The starting design was a nanobody of 116 residues, modelled against the strands of a DUF1579 domain-containing protein from Psychrosphaera.

Target sequence: MNMKKIYCLLLSITLFCSSPYIHSETSQEEQVHLNLMSNVIGGKWWLGTDSYKVFEWGLGRTQIKMKHFMIEAGNEYIVSEGFFYYSPDSFSIKGISTFQKKGKAPELLEYFGNVENGSLEFIYKSITLDGEIEIYTETWKWVNENQYQWMLVSLEDDIPAKKGVYIRKPN

Starting nanobody: QVQLQESGGGLVQAGGSLRLSCVASGRDLSLWLVVWFRQAPGKERKFVAAIFGRITIYAESVKGRFTISRDNAKNTVHLQMNSLKPEDTAVYYCHSLEISSGESYWGKGTQVTVSS

Co-folded model of the target and the binder:
Amino acid sequence: MNMKKIYCLLLSITLFCSSPYIHSETSQEEQVHLNLMSNVIGGKWWLGTDSYKVFEWGLGRTQIKMKHFMIEAGNEYIVSEGFFYYSPDSFSIKGISTFQKKGKAPELLEYFGNVENGSLEFIYKSITLDGEIEIYTETWKWVNENQYQWMLVSLEDDIPAKKGVYIRKPN
Amino acid sequence: QVQLQESGGGLVQAGGSLRLSCVASGRDLSLWLVVWFRQAPGKERKFVAAIFGRITIYAESVKGRFTISRDNAKNTVHLQMNSLKPEDTAVYYCHSLEISSGESYWGKGTQVTVSS
Repeated sequence: MNMKKIYCLLLSITLFCSSPYIHSETSQEEQVHLNLMSNVIGGKWWLGTDSYKVFEWGLGRTQIKMKHFMIEAGNEYIVSEGFFYYSPDSFSIKGISTFQKKGKAPELLEYFGNVENGSLEFIYKSITLDGEIEIYTETWKWVNENQYQWMLVSLEDDIPAKKGVYIRKPN
Repeated sequence: QVQLQESGGGLVQAGGSLRLSCVASGRDLSLWLVVWFRQAPGKERKFVAAIFGRITIYAESVKGRFTISRDNAKNTVHLQMNSLKPEDTAVYYCHSLEISSGESYWGKGTQVTVSS
């Protein structure tokens, strides 16, 4: 249990116990619930060949920034950006982004997420320019560190669920 | 098999209150997304409020007046509606969704009528 503590006691007469080894890991605090999402950081997460998402840490690891790109006729363009953060008052992951496909009206997306059995489950509301609200659910079920199953369900319509697989590729 | 039953609707004067209930049989609602929708005569069904775990979400038009809550012991979700207005008149529907499977169920609805 305390091998580092035992070594420190054995070496406490020396300068090593007054050194950074004893003071290690005190300068950063991990965001508990946001760290459950941290596997998304890095690489490009592809949905087929048509689009990909990139996730990066933001300010002090207090947020995960997201950009979503689409590929059309060999040209890539951004369709969404936003960020996720931990909300201690609701004990949940929240997010906000805007979404706009080329030639379409923009939407504001507000995300509310939980972790369930290692998977991420989001509820989000989509708010159109005229103030209409649609509710969706979105799940990310990990297959491995570089692959998750994605499902999107609209609660407003008789639209069939959309499904896909995101695969992380280097670069 | 899951069945949802709404109750608590009725006729109320503007400024009054009602408490709607959505009771499930067959499955535990504490693990499910539960959403209240409403549909006014001749209009599209619209989102009112949702609860999932500790997360609550409200339409802007009801925020501050309506409160969604869950009683896990009774497998019931409530919608407390205060400061009711004539524009709140609608049939209110309970909808539940098991997010991981996509299975969902609708109740039959309960009428709320707010007189001026």

Residues are numbered sequentially along each chain, not by an antibody scheme. All structures and changes in binding were computed, and none was checked by measurement.

In CDR2, F52, R54, I55 and I57 covered target F91, S92, F112, G113, N114 and I123. In CDR3, L97 and I99 lay against target E121, T137, T139 and L155, and the S100 backbone hydrogen-bonded to target K141. CDR1 residues L33 and V35 and framework residues F37 and F47 together touched target I123, I135 and L155.

The first mutant, I99F, replaced a CDR3 isoleucine that rested on target E121, T137 and T139. Predicted binding improved, and the mutant became the running best. The phenylalanine kept E121 and T137 and exchanged T139 for F122, suggesting that a flat ring suited this stretch of strand.

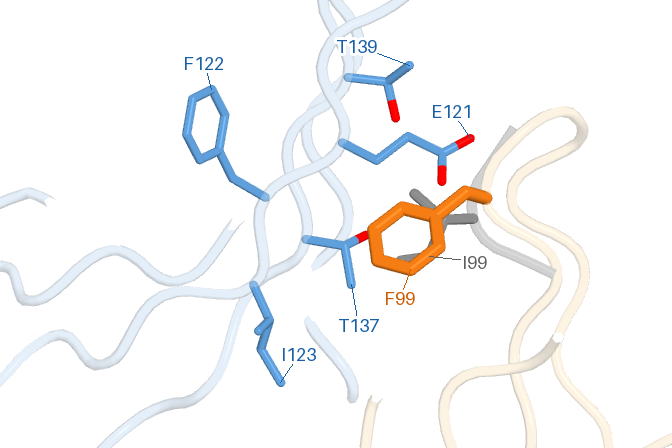
I99F near target E121, F122 and T137, with the old side chain gray, the new one orange and target residues blue. Throughout, dashed lines are the polar contacts of just the one model drawn; the text goes by what most predictions agree on, which may be fewer bonds.

S101I altered a CDR3 serine that only grazed target M151. Relative to the running best, the computed interaction was neither stronger nor weaker, and the edit was dropped. Isoleucine also just brushed M151, so its added hydrophobic surface probably found little to cover.

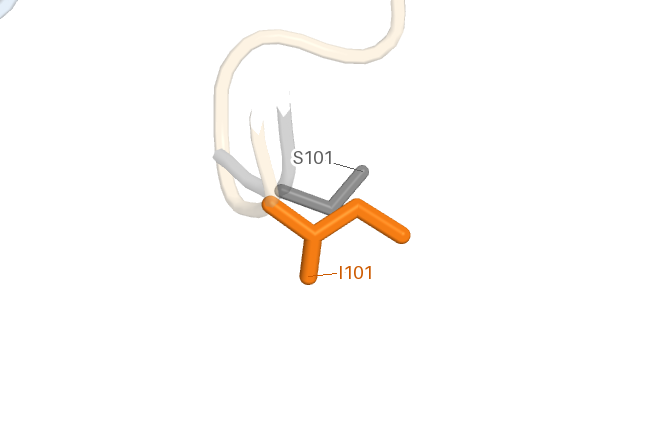
S101I, with no target residue close enough to draw.

I55L changed a CDR2 residue lying on target S92 and F112. Predicted recognition of the target was poorer, and I55 stayed. Leucine touched the same residues, so the contacts did not explain the loss, although branching close to the backbone may have given isoleucine a better fit.

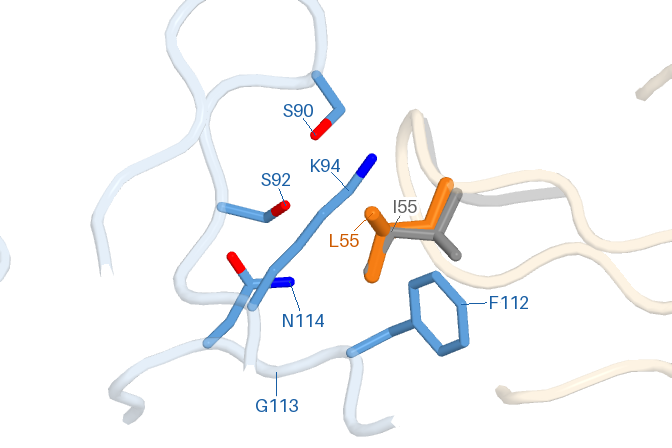
I55L beside target S92, F112 and G113.

F52R replaced a CDR2 ring that, in the running best, leaned on target E121. Modelled binding improved, and the edit was kept. Arginine formed a salt bridge with E121 and packed against target I123, likely supplying the acid with a counter-charge while retaining nonpolar contact.

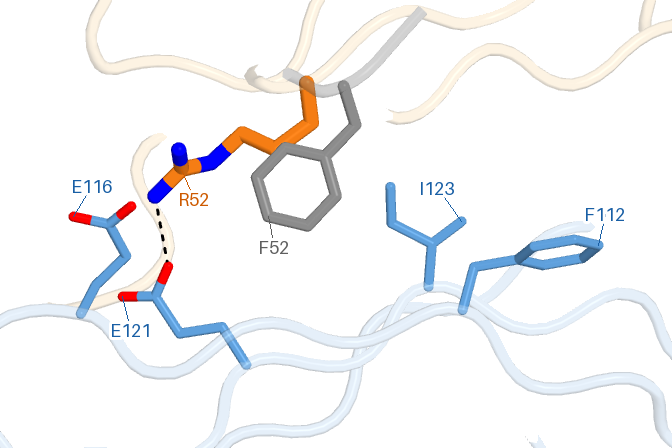
F52R beside target E121 and I123.

S101Y returned to the serine at the fringe of target M151. The interaction was predicted to be weaker than in the running best, so serine remained. Tyrosine made the same marginal contact, which left the decline unexplained.

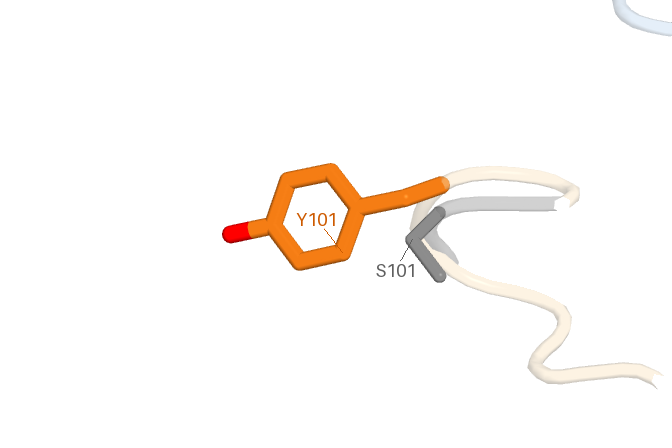
S101Y, with no target residue within drawing range.

R54S shortened a CDR2 side chain that lay against target F91. Computed recognition was poorer, and the edit was discarded. Serine gave up F91 and hydrogen-bonded to the backbone of target S90, but the contacts alone did not establish why this exchange was unfavorable.

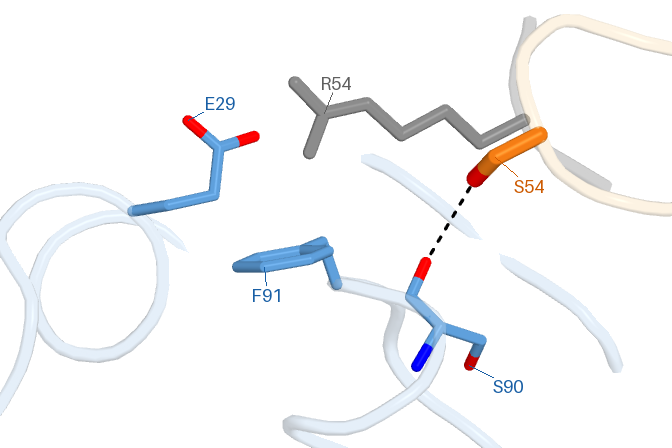
R54S near target S90 and F91.

S100R+S101W+G102K enlarged consecutive CDR3 residues that all skimmed target M151, with G102 also near V153. Predicted binding deteriorated sharply, and none was kept. The mutant could not be placed reliably on the target. Added bulk, positive charge or the loss of a flexible glycine may have disturbed the loop, but their effects could not be separated.

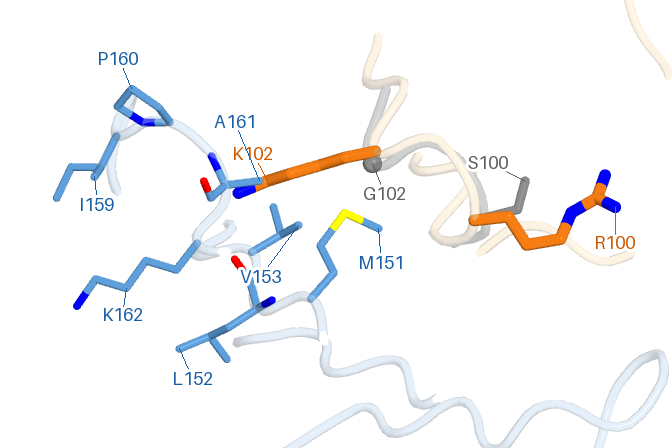
G102K and S100R near target M151 and V153, with the variant laid onto the earlier design's pose.

L97V trimmed a CDR3 leucine seated on target T137 and V153. The modelled interaction was far weaker than in the running best, and L97 stayed. No dependable binding mode emerged, possibly because valine was too short to fill this patch.

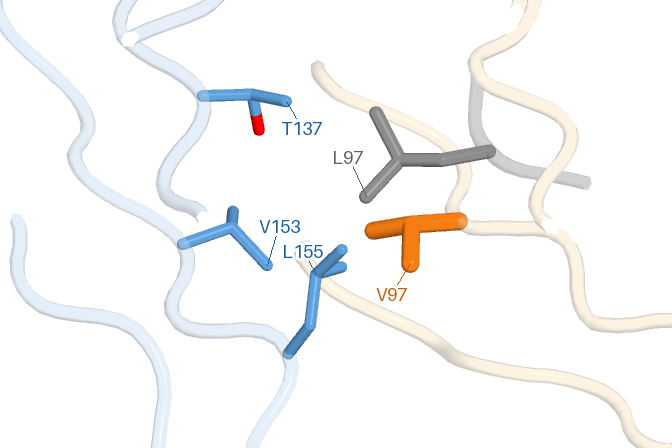
L97V with target T137, V153 and L155.

L97F put a ring in place of the same leucine on target T137 and V153. Predicted recognition was better, and this became the running best. Phenylalanine held both contacts and reached target L155. Elsewhere, binder F37 met target I135, R52 added packing on target E121, and the Y58 backbone hydrogen-bonded to target K125. Filling the largely nonpolar patch appeared to seat the whole nanobody more closely.

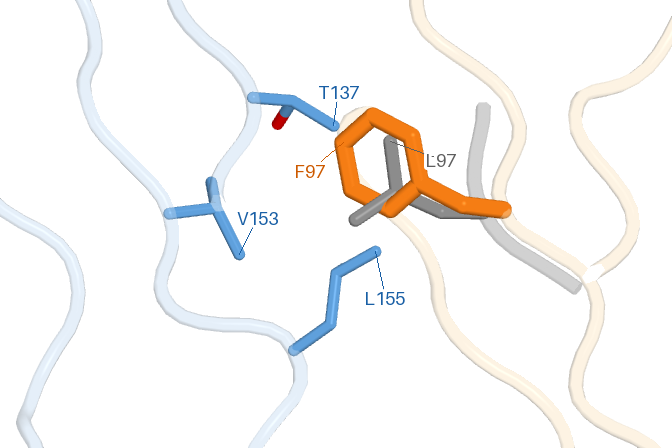
L97F against target T137, V153 and L155.

I57L altered a CDR2 residue spanning target F112, I123 and K125. Computed binding deteriorated, and I57 was retained. Leucine kept only F112, and the bond from binder Y58 to target K125 disappeared. Shape thus seemed to matter here, since the two isomers are similarly hydrophobic.

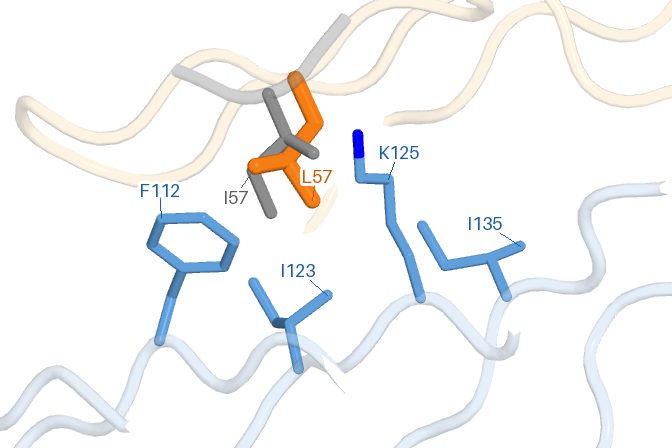
I57L near target F112, I123 and K125.

F99W enlarged the CDR3 ring on target E121, F122 and T137. The predicted interaction was weaker than in the running best, and F99 stayed. Tryptophan added target I123, but framework F47 lost target I133, suggesting that the larger ring shifted the binder at a cost elsewhere.

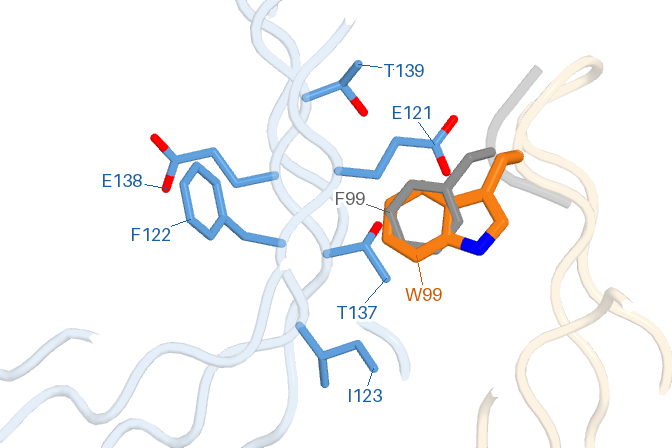
F99W beside target E121, F122, I123 and T137.

L33F replaced the CDR1 leucine resting on target I123. Modelled recognition was much poorer, and the edit was rejected. Phenylalanine extended to target T137 and L155, while the bond from binder Y58 to target K125 was lost. The ring may have crowded a patch already occupied by binder F97.

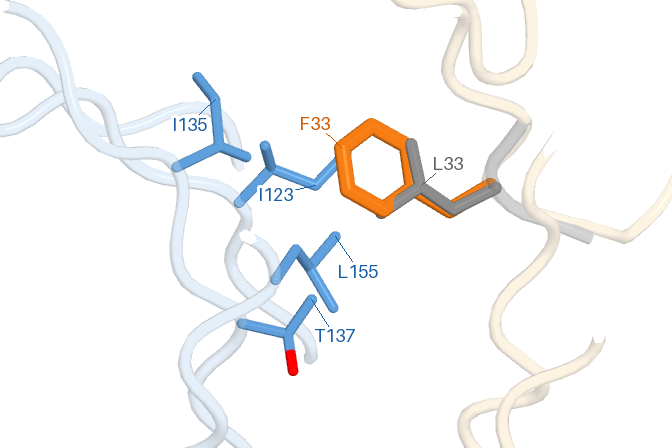
L33F among target I123, T137 and L155.

R52P+F97S+F99L changed the arginine on target E121 and I123, the ring on target T137, V153 and L155, and the ring on target E121, F122 and T137. Predicted binding deteriorated severely, and the running best stood. The mutant's placement was uncertain. Losing the salt bridge and both rings was a plausible cause, though no single edit could be blamed.

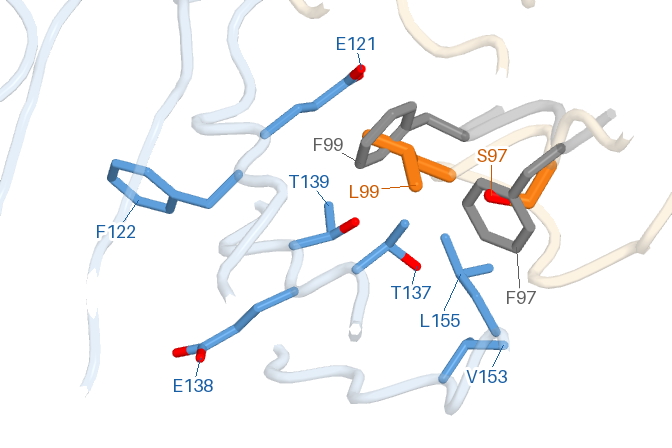
F99L and F97S near target E121, F122, T137, V153 and L155.

Y58N+A59K+F99G altered the CDR2 tyrosine whose backbone bonded to target K125, an alanine just touching target I133, and the ring on target E121, F122 and T137. The computed interaction was far weaker than in the running best, and the edits were dropped. No trustworthy complex was obtained. Glycine removed the ring's packing surface, but the CDR2 edits may also have contributed.

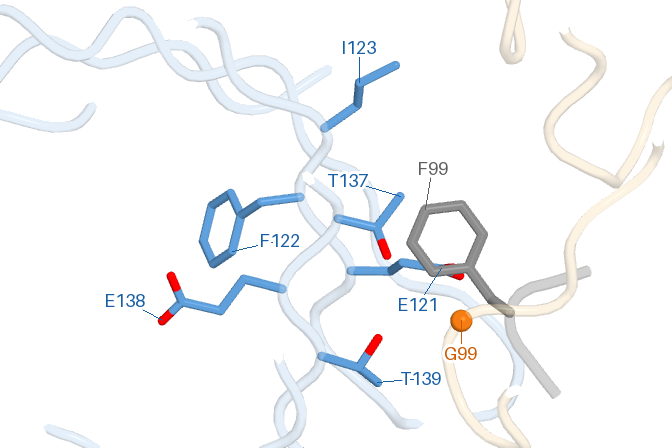
F99G near target E121, F122 and T137.

R54D reversed the charge of the CDR2 residue on target F91. Predicted recognition was intact but no better, so R54 stayed. Aspartate made only glancing contact with target S90 and F91, implying that neither positive charge nor close packing was essential here.

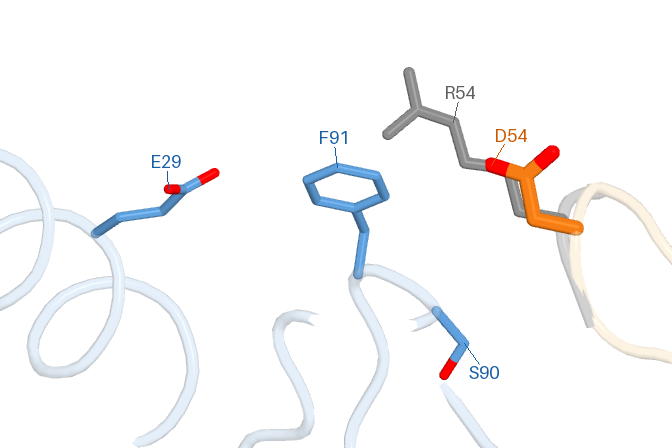
R54D near target S90 and F91.

G53L+F97Y+S104Q changed a CDR2 glycine without steady target contact, the ring on target T137, V153 and L155, and a CDR3 serine brushing L155. Modelled binding improved, and all three edits entered the running best. L53 packed on target N114, Y97 kept the ring's contacts and hydrogen-bonded to T137, and Q104 skimmed target V153, S154 and L155. Binder I55 gained target G113, while R52 lost its packing on target E121 and I123 but kept the salt bridge. The new hydrogen bond and CDR2 packing could each have helped, but neither was tested alone.

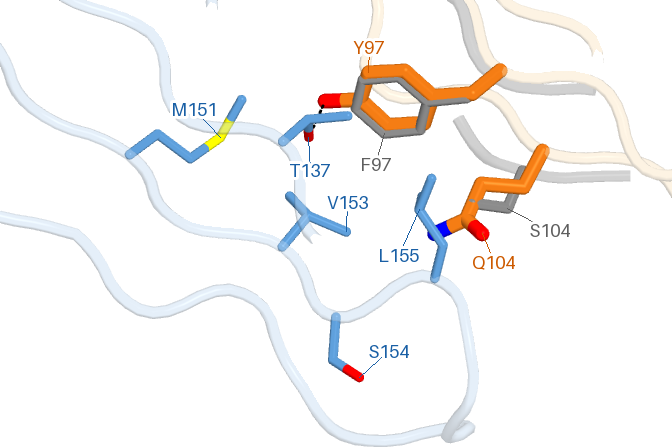
F97Y and S104Q near target T137, V153, S154 and L155.

R54N replaced the arginine that now lay on target S90 and F91. The predicted interaction was neither stronger nor weaker than in the running best, and the edit was not kept. Asparagine held only S90, and binder R52 gained a hydrogen bond to target N114. The F91 contact again seemed dispensable, so its loss was unlikely to explain the serine result alone.

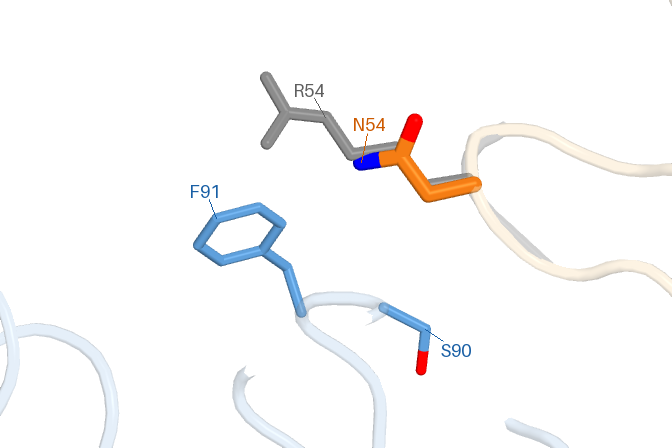
R54N near target S90 and F91.

R52L+I55H+A59S changed the arginine paired with target E121, the isoleucine on target S92, F112 and G113, and the alanine at the edge of target I133. Computed recognition was far poorer, and none was adopted. The model gave no reliable arrangement. Removing the salt bridge and placing a polar ring beside F112 were both possible causes.

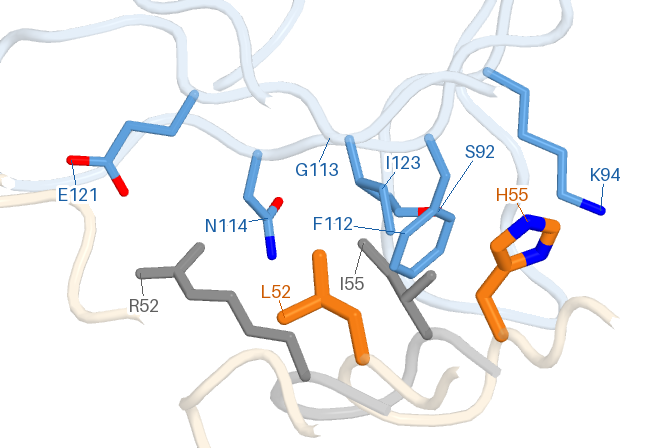
I55H and R52L near target S92, F112, G113 and E121.

The best design overall carried F52R+G53L+L97Y+I99F+S104Q. It was predicted to bind far better than the start, with a confidently modelled interface.

Final nanobody: QVQLQESGGGLVQAGGSLRLSCVASGRDLSLWLVVWFRQAPGKERKFVAAIRLRITIYAESVKGRFTISRDNAKNTVHLQMNSLKPEDTAVYYCHSYEFSSGEQYWGKGTQVTVSS

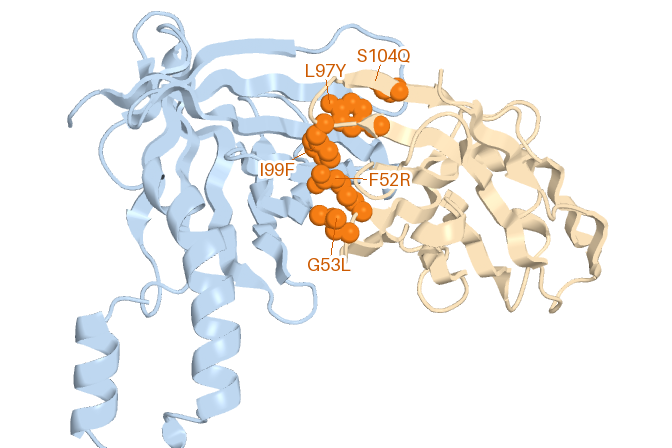
The final complex, with the target pale blue, the binder pale orange and side chains that differ from the start as orange spheres.

The predictions favored a binder that covered the target's strands with closely fitted hydrophobic side chains and paired a positive charge with E121. In CDR3, this meant tyrosine or phenylalanine at 97, over target T137, V153 and L155, and phenylalanine at 99, over target E121, F122 and T137. In CDR2, it meant arginine at 52 for the salt bridge and isoleucines at 55 and 57 around target F112, with the Y58 backbone bonded to target K125. Leucine suited position 33 on target I123, while support for L53 and Q104 came only from a combined mutant. The unedited framework added F37 and F47 around target I135 and a salt bridge from K46 to target E132, although binder K63 remained near the like charge of target K125.

The predictions argued against shrinking residue 97, enlarging 33 to phenylalanine or 99 to tryptophan, and substituting leucine for either interface isoleucine in CDR2. Position 54 tolerated aspartate and asparagine but not serine, and added bulk at 100 to 102 brought no gain. Wider contact by one side chain was not favored when it came with losses elsewhere in the interface.